The target was a TniQ family protein from Rhizobium.

Target sequence: MIRDIADRLRGEYEYLFHDSMRDLPDGWTEPLVHLLERMYRLSTVGPSNFMSPGLITWVNLRVEVGSSSASAFAMPIMAPGKWHPTRALECVEALLAFHRSTQETCSVCGSEGHLRMRILGGTNEGVYCEEHAGGVA

Starting minibinder: MDEILEAFEKGDIDAIKKFVKEYFKDAGLDASEEELRKIAEEVLSQFPKATAPSDDYSAEGLLILLKAILAQYVFFYEFKLSN

The two are predicted to dock like this:
């Protein structure tokens, strides 16, 4: 991920952003932005005040990067009475949507892509558009 | 059902591990005993320490939350196998 973009996302999503997200390929930045936006909305439902910890403080969001996709993992940092079961299910759906998006998004440029092998290297699987894959199998 | 919630309250890691194993098996996964124990320990450390149904959590709600957490572990395990 481009450093300036990662720094902006860290500032915007301070409690959700994790340094593992910096390792995302540049083309998967937009899928991450959508995930962060969705997780932020899930974390801000209900009354907000200093005496009630927000949803954000009990979500430990991390990303793992692979050649064929990326996956996100949200381990709740539990505070009694702060993690609602419905929000937990919506969280899982958001994580799955992120994963599926990376499977169909070119890791280089963010355009539509699919899993394929690069021409050079033979075993270099990845998610690429036609331009970045060079027309391989 | 209430048996697994009681295991969380008592910190019975062997009962939690057995539950995780059954959950993985239902998803078609056969994780090692070491991996299952590590997952059980992590889930226990993250799970709310509700000693009684709280104002915000019923027993049913806590089970839904547990399953949402375990779904992420199953998903992550499948991701590691594919990558």
């Amino acid at each position: 991920m481009i450093r300036d973009i990662a720094d902006r996302l860290r500032g915007e999503y301070e409690y959700l952003f994790h340094d593992s997200m910096r390792d995302l390929p540049d083309g998967w930045t937009e899928p991450l932005v959508h995930l962060l936006e969705r997780m932020y909305r899930l974390s801000t439902v209900g009354p907000s005040n200093f005496m009630s910890p927000g949803l954000i403080t009990w979500v430990n969001l991390r990303v793992e990067v692979g050649s064929s996709s990326a996956s996100a993992f949200a381990m709740p940092i539990m505070a009694p009475g702060k993690w609602h079961p419905t929000r937990a299910l919506e969280c899982v759906e958001a994580l799955l949507a992120f994963h599926r998006s990376t499977q169909e998004t070119c890791s280089v440029c963010g355009s539509e892509g699919h899993l394929r092998m690069r021409i050079l290297g033979g075993t270099n699987e990845g998610v690429y558009c036609e331009e970045h894959a060079g027309g391989v199998a | 059902m209430d048996e697994i919630l009681e295991a969380f309250e008592k910190g019975d890691i062997d009962a939690i591990k057995k539950f995780v194993k059954e959950y993985f098996k239902d998803a078609g996964l056969d994780a090692s005993e070491e991996e299952l124990r590590k997952i059980a320990e992590e889930v226990l450390s993250q799970f709310p320490k509700a000693t009684a149904p709280s104002d915000d959590y019923s027993a049913e709600g806590l089970l839904i939350l547990l399953k949402a957490i375990l779904a992420q572990y199953v998903f992550f395990y499948e991701f590691k196998l594919s990558n």

All structures and changes in binding described here were computed, and none was checked by experiment.

The first variant, D56E/I64Q/F79Y, changed a loop residue and two positions in helix 4 of the starting design, which had no reliable placement on the target. The resulting complex was predicted to be looser, and the start remained the running best. The variant could not be placed either, so no contacts explained the loss.

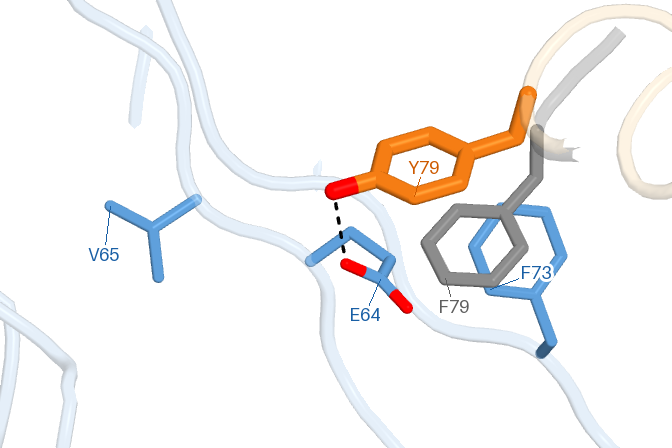
F79Y near target E64, V65 and F73, with the old binder overlaid on the new pose, the old side chain gray, the new one orange and target residues blue. Each close-up shows one of several predicted models, with close polar atoms joined by dashes; the text goes by what most predictions agree on, which may be fewer bonds.

F75H/F76K replaced adjacent phenylalanines in helix 4, neither with contacts that could be assigned. The pair was predicted to strengthen binding and became the running best. The binder now had a defined position: H75 hydrogen-bonded to target S71 and lay against target F73, L96 and H99, while K76 also rested on that phenylalanine. A ring able to both pack and hydrogen-bond may have fixed the helix in place, though the mutations were not tested separately.

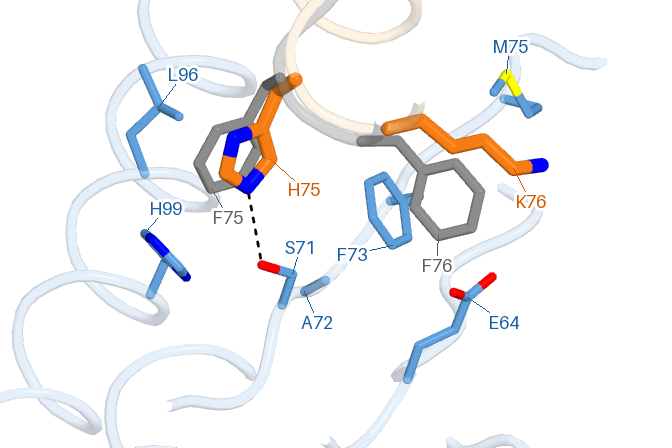
F75H/F76K among target S71, F73, L96 and H99.

In Q46M/Q72S/K76R, the best-connected old residue was Q72, which hydrogen-bonded to the backbone of target A74 and packed against target A74, V92 and L95. Q46 grazed target M75, P76 and M78, and K76 touched target F73. The binder ended up binding worse in the prediction. M46 met target M75 and R76 kept target F73, but S72 lost the hydrogen bond and most of the packing, probably because serine was too short.

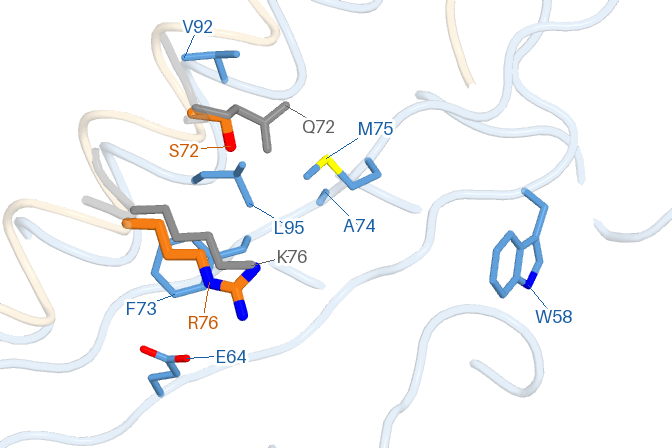
Q72S and K76R with target F73, A74, V92 and L95.

S45H/Q72A removed the same glutamine, along with a serine that brushed target M78. Applied to the running best, it disfavored binding in the model. H45 remained peripheral, A72 hardly reached target V92, and binder N83 lost its contacts with target G66 and S67. This again suggested that position 72 needed reach and a polar tip.

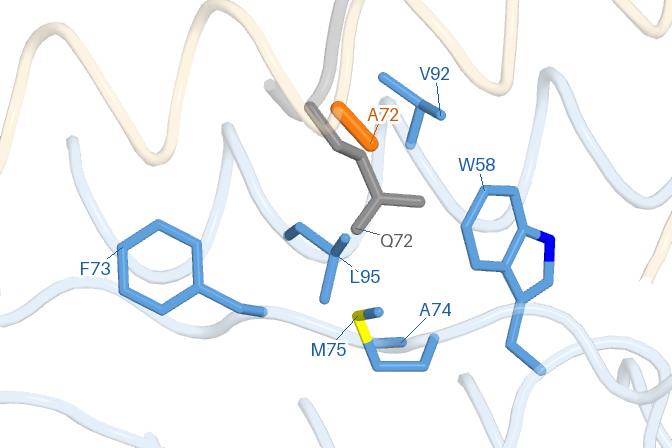
Q72A beside target A74, V92 and L95.

A71M/Y73W enlarged an alanine that just reached target V92 and a tyrosine lying on target M75. The computed complex was tighter than with the running best, and both mutations were carried forward. M71 packed against target V92, W73 stayed on target M75, and binder K67 and F79 picked up target L89 and S69, respectively. Fuller coverage of hydrophobic surface was the likely benefit.

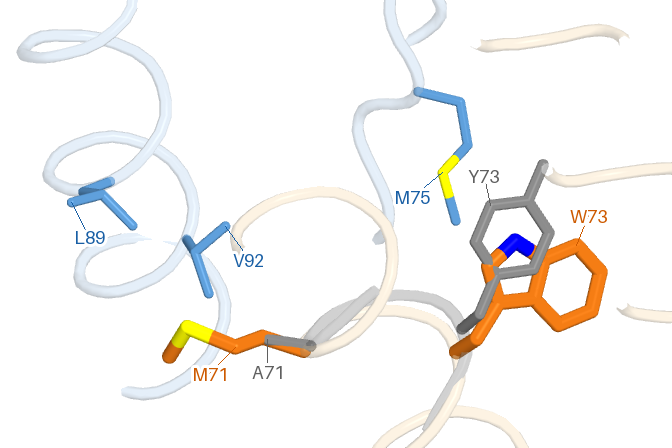
A71M/Y73W with target M75, L89 and V92.

K49I/Y57D/W73Y changed a lysine with no stable partner, a loop tyrosine resting on target K82, and the tryptophan on target M75. It was predicted to weaken binding. Y73 kept its partner, but neither I49 nor D57 held a contact, and binder L65 came off target P85. Losing the aromatic ring at 57 plausibly mattered, as the potentially complementary charge of aspartate did not replace it.

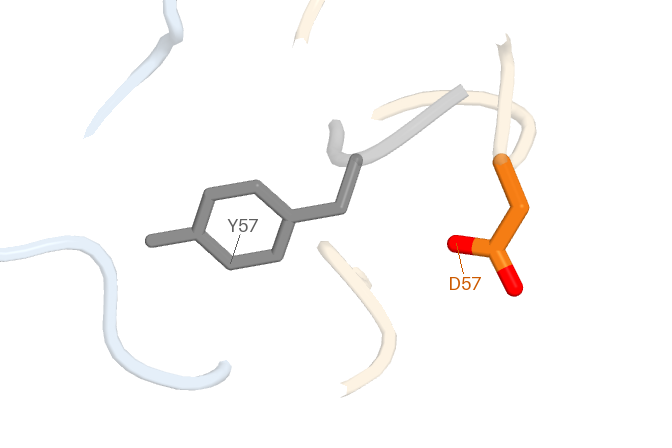
Y57D with the old binder overlaid on the new pose and no target residue near enough to draw.

G61M/H75T altered a glycine at the edge of target P85 and the histidine engaging target S71, F73, L96 and H99. The modelled binder ended up binding far worse. M61 gained packing on target P85, but T75 retained only target L96. Threonine probably could neither cover the histidine's site nor reach its hydrogen-bond partner.

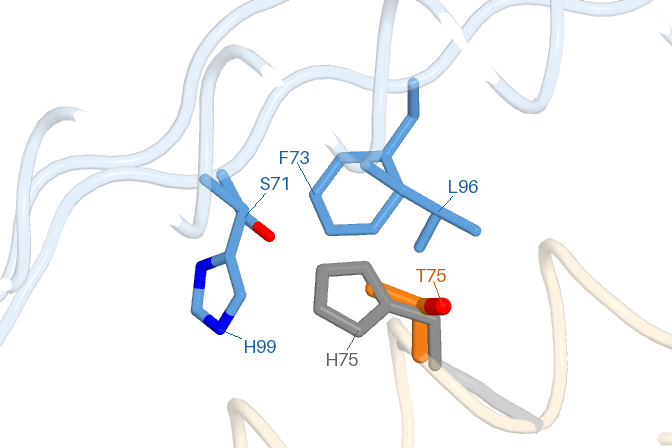
H75T among target S71, F73, L96 and H99.

A68L/K76I replaced an alanine against target A88 and the lysine on target F73, which by then also formed a salt bridge with target E64. In the calculation, this strongly disfavored binding. No dependable pose remained, so crowding at 68 and loss of charge at 76 were only possible explanations.

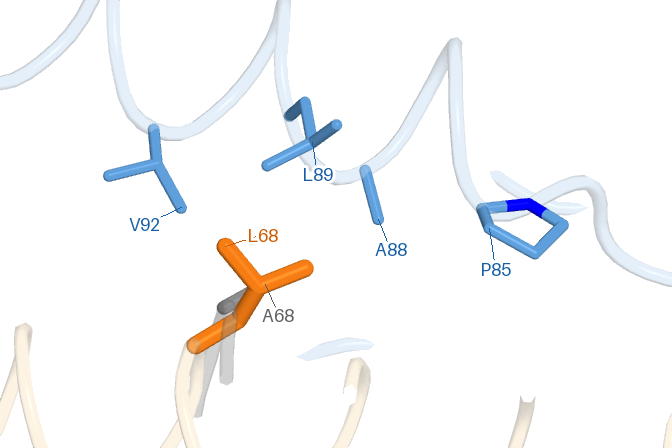
A68L near target P85, A88, L89 and V92.

Q46R/S54E/K76W changed that lysine again, together with a glutamine on target M75 and a loop serine without a steady contact. The complex was predicted to be much looser. R46 kept target M75 and E54 found no partner. W76 packed against target E64 and F73 but could not form the salt bridge, and its bulk may have disturbed the helix, since binder I69 shifted from target P76 to M75.

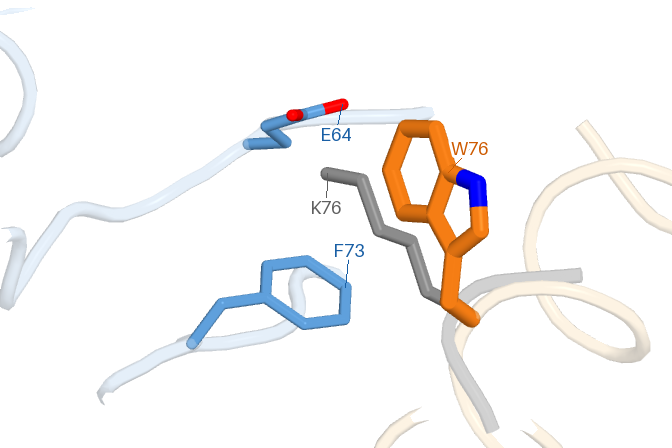
K76W beside target E64 and F73.

A50M/P53G changed residues in helix 3 and the following loop, neither in steady contact with the target. It strengthened predicted binding and became the running best. M50 packed against target W83 and made a backbone-to-backbone hydrogen bond with it, while binder K49 gained target I77 and binder P48 left target M78. G53 had no lasting contact, but its flexibility may have helped this segment settle against the target loop.

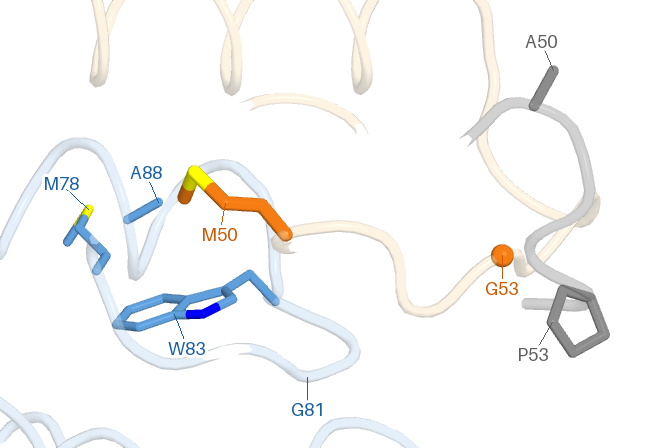
A50M/P53G near target M78, G81 and W83, with the old binder overlaid on the new pose.

T51A/M71P replaced a threonine that skimmed target G81 and the methionine on target V92. The binder was computed to bind far worse and could no longer be placed with confidence. Proline lacks the amide hydrogen needed within a helix, so distortion of helix 4 was a likely cause.

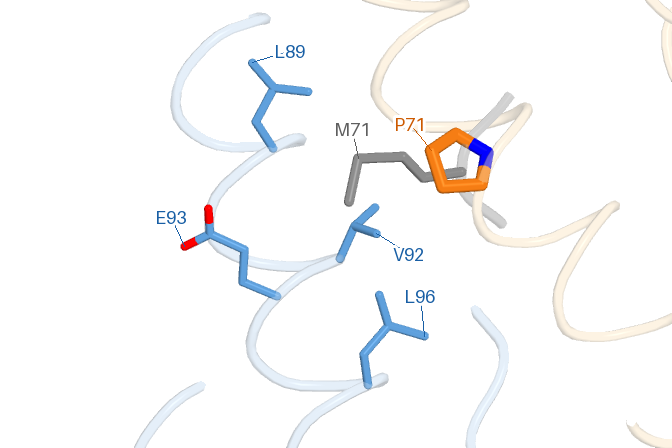
M71P with target L89, V92, E93 and L96.

M50A/S54D removed the methionine on target W83 and changed a serine now lightly touching target K82. Applied to the running best, it was predicted to disfavor binding. Neither new residue held a contact, and binder K49 lost target I77. This supported a role for M50, although S54D prevented a clean attribution.

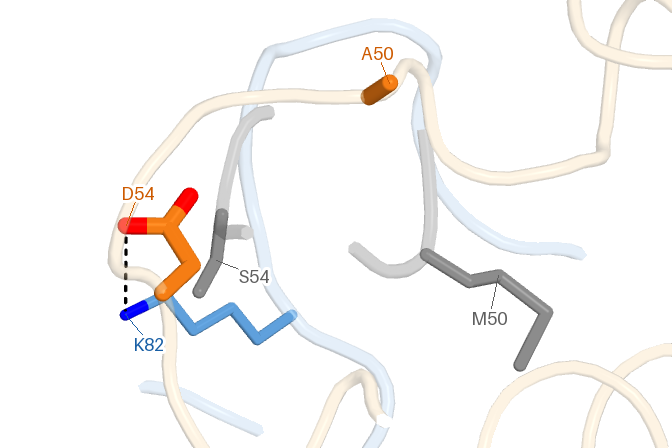
M50A/S54D near target K82, with the old binder overlaid on the new pose.

M71W/Q72I exchanged the methionine on target V92 and the glutamine bonded to the backbone of target A74. The modelled complex was much looser than with the running best. There was no trustworthy pose to inspect, but isoleucine could not supply that side-chain hydrogen bond, and tryptophan may have been too bulky.

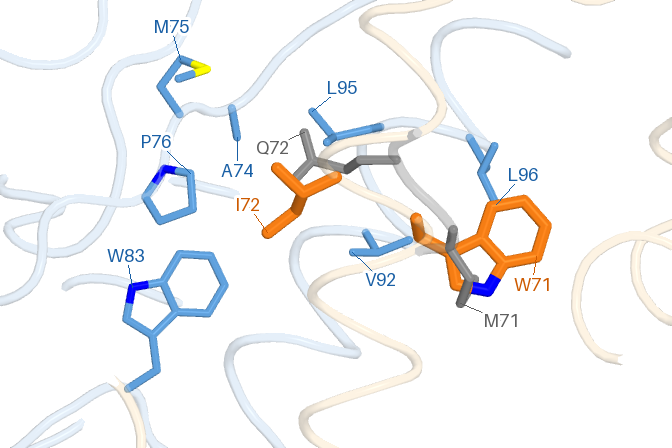
M71W/Q72I among target A74, M75, V92 and L95.

K18E/P48V/K49I changed two residues without stable contacts and K49, which lay against target I77 and shared a backbone hydrogen bond with target G81. The combination was predicted to strengthen binding and was kept. E18 and V48 had no steady partners, whereas I49 packed across target P76, I77 and M78. Binder M50 gained target W58 and the backbone of binder D56 bonded to target K82, although the salt bridge to target E64 was lost. Isoleucine probably suited this nonpolar stretch. It had found no partner earlier, so its value may have depended on neighbors such as M50 and Y57.

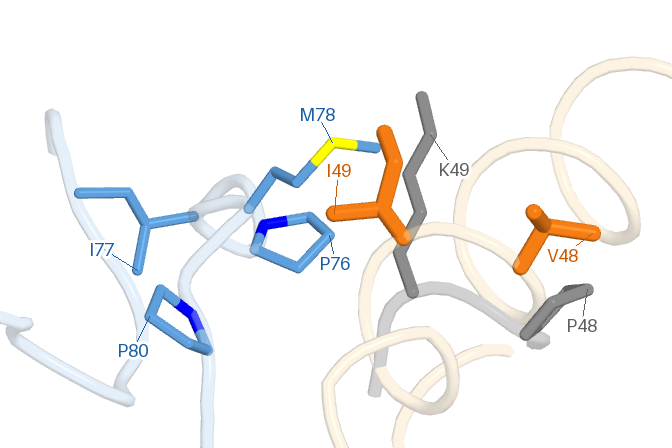
P48V and K49I beside target P76, I77, M78 and P80.

A68E/Q72M/F79R replaced an alanine now against target W58 and L89, the glutamine bonded to target A74, and a phenylalanine contacting target E64, A70, S71, F73 and H99. The binder ended up with far worse predicted binding and no reliable placement. Putting charges into two packed sites while removing a hydrogen bond could have accounted for this.

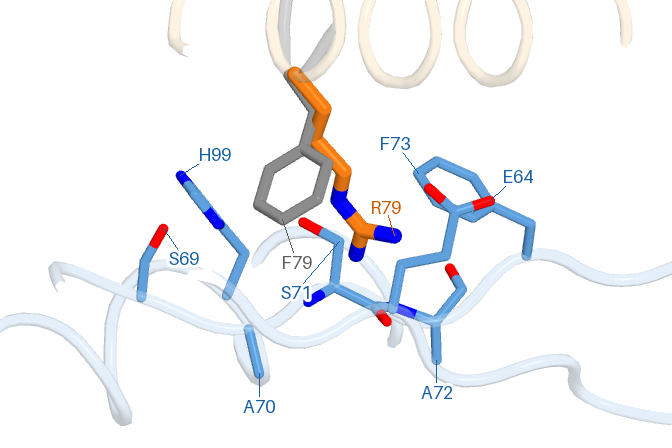
F79R near target E64, S71, F73 and H99, with the variant overlaid on the earlier design's pose.

A68L/H75F enlarged the same alanine and replaced the histidine bonded to target S71. In the model, it strongly disfavored binding. L68 contacted target W83, A88 and V92 instead, F75 kept only target L96, and binder M50 and D56 lost hydrogen bonds to the target loop. The leucine may have displaced the binder, while phenylalanine lacked histidine's polar nitrogens.

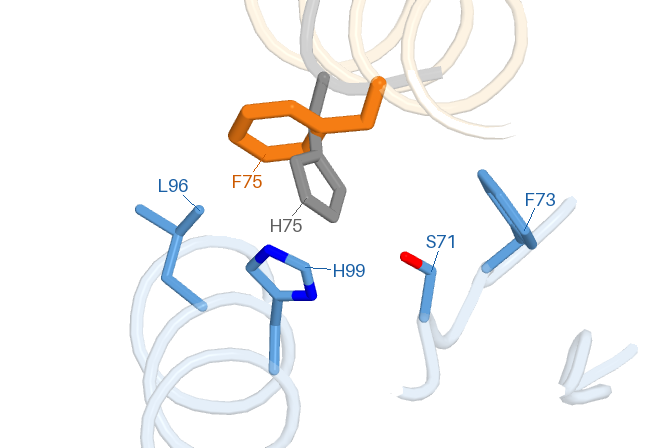
H75F among target S71, F73, L96 and H99.

The best design overall carried K18E/P48V/K49I/A50M/P53G/A71M/Y73W/F75H/F76K. It had a confidently modelled interface and was predicted to bind far better than the start.

Final sequence: MDEILEAFEKGDIDAIKEFVKEYFKDAGLDASEEELRKIAEEVLSQFVIMTAGSDDYSAEGLLILLKAILMQWVHKYEFKLSN

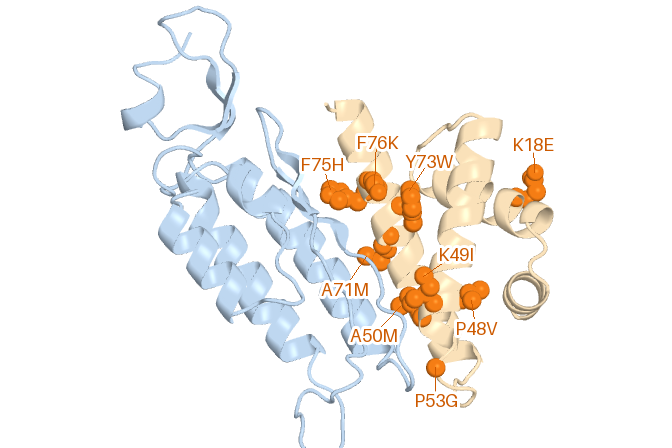
The final complex, with the target pale blue, the binder pale orange and side chains that differ from the start as orange spheres.

Taken together, the predictions favored a binder anchored through helix 4, with polar groups set within hydrophobic packing: Q72 reaching the backbone of target A74, and H75 bonding to target S71. Around these, they favored a small A68, a flexible, nonpolar M71 on target L89 and V92, and K76 and an aromatic F79 on target F73. A second patch placed hydrophobic I49 and M50 and aromatic Y57 along the target loop from P76 to W83.

Because mutations came in groups, these individual preferences remained inferences. The predictions argued against shortening or removing the polar side chains at 72 and 75, adding bulk or charge at 68, putting proline or tryptophan at 71, and replacing the lysine at 76.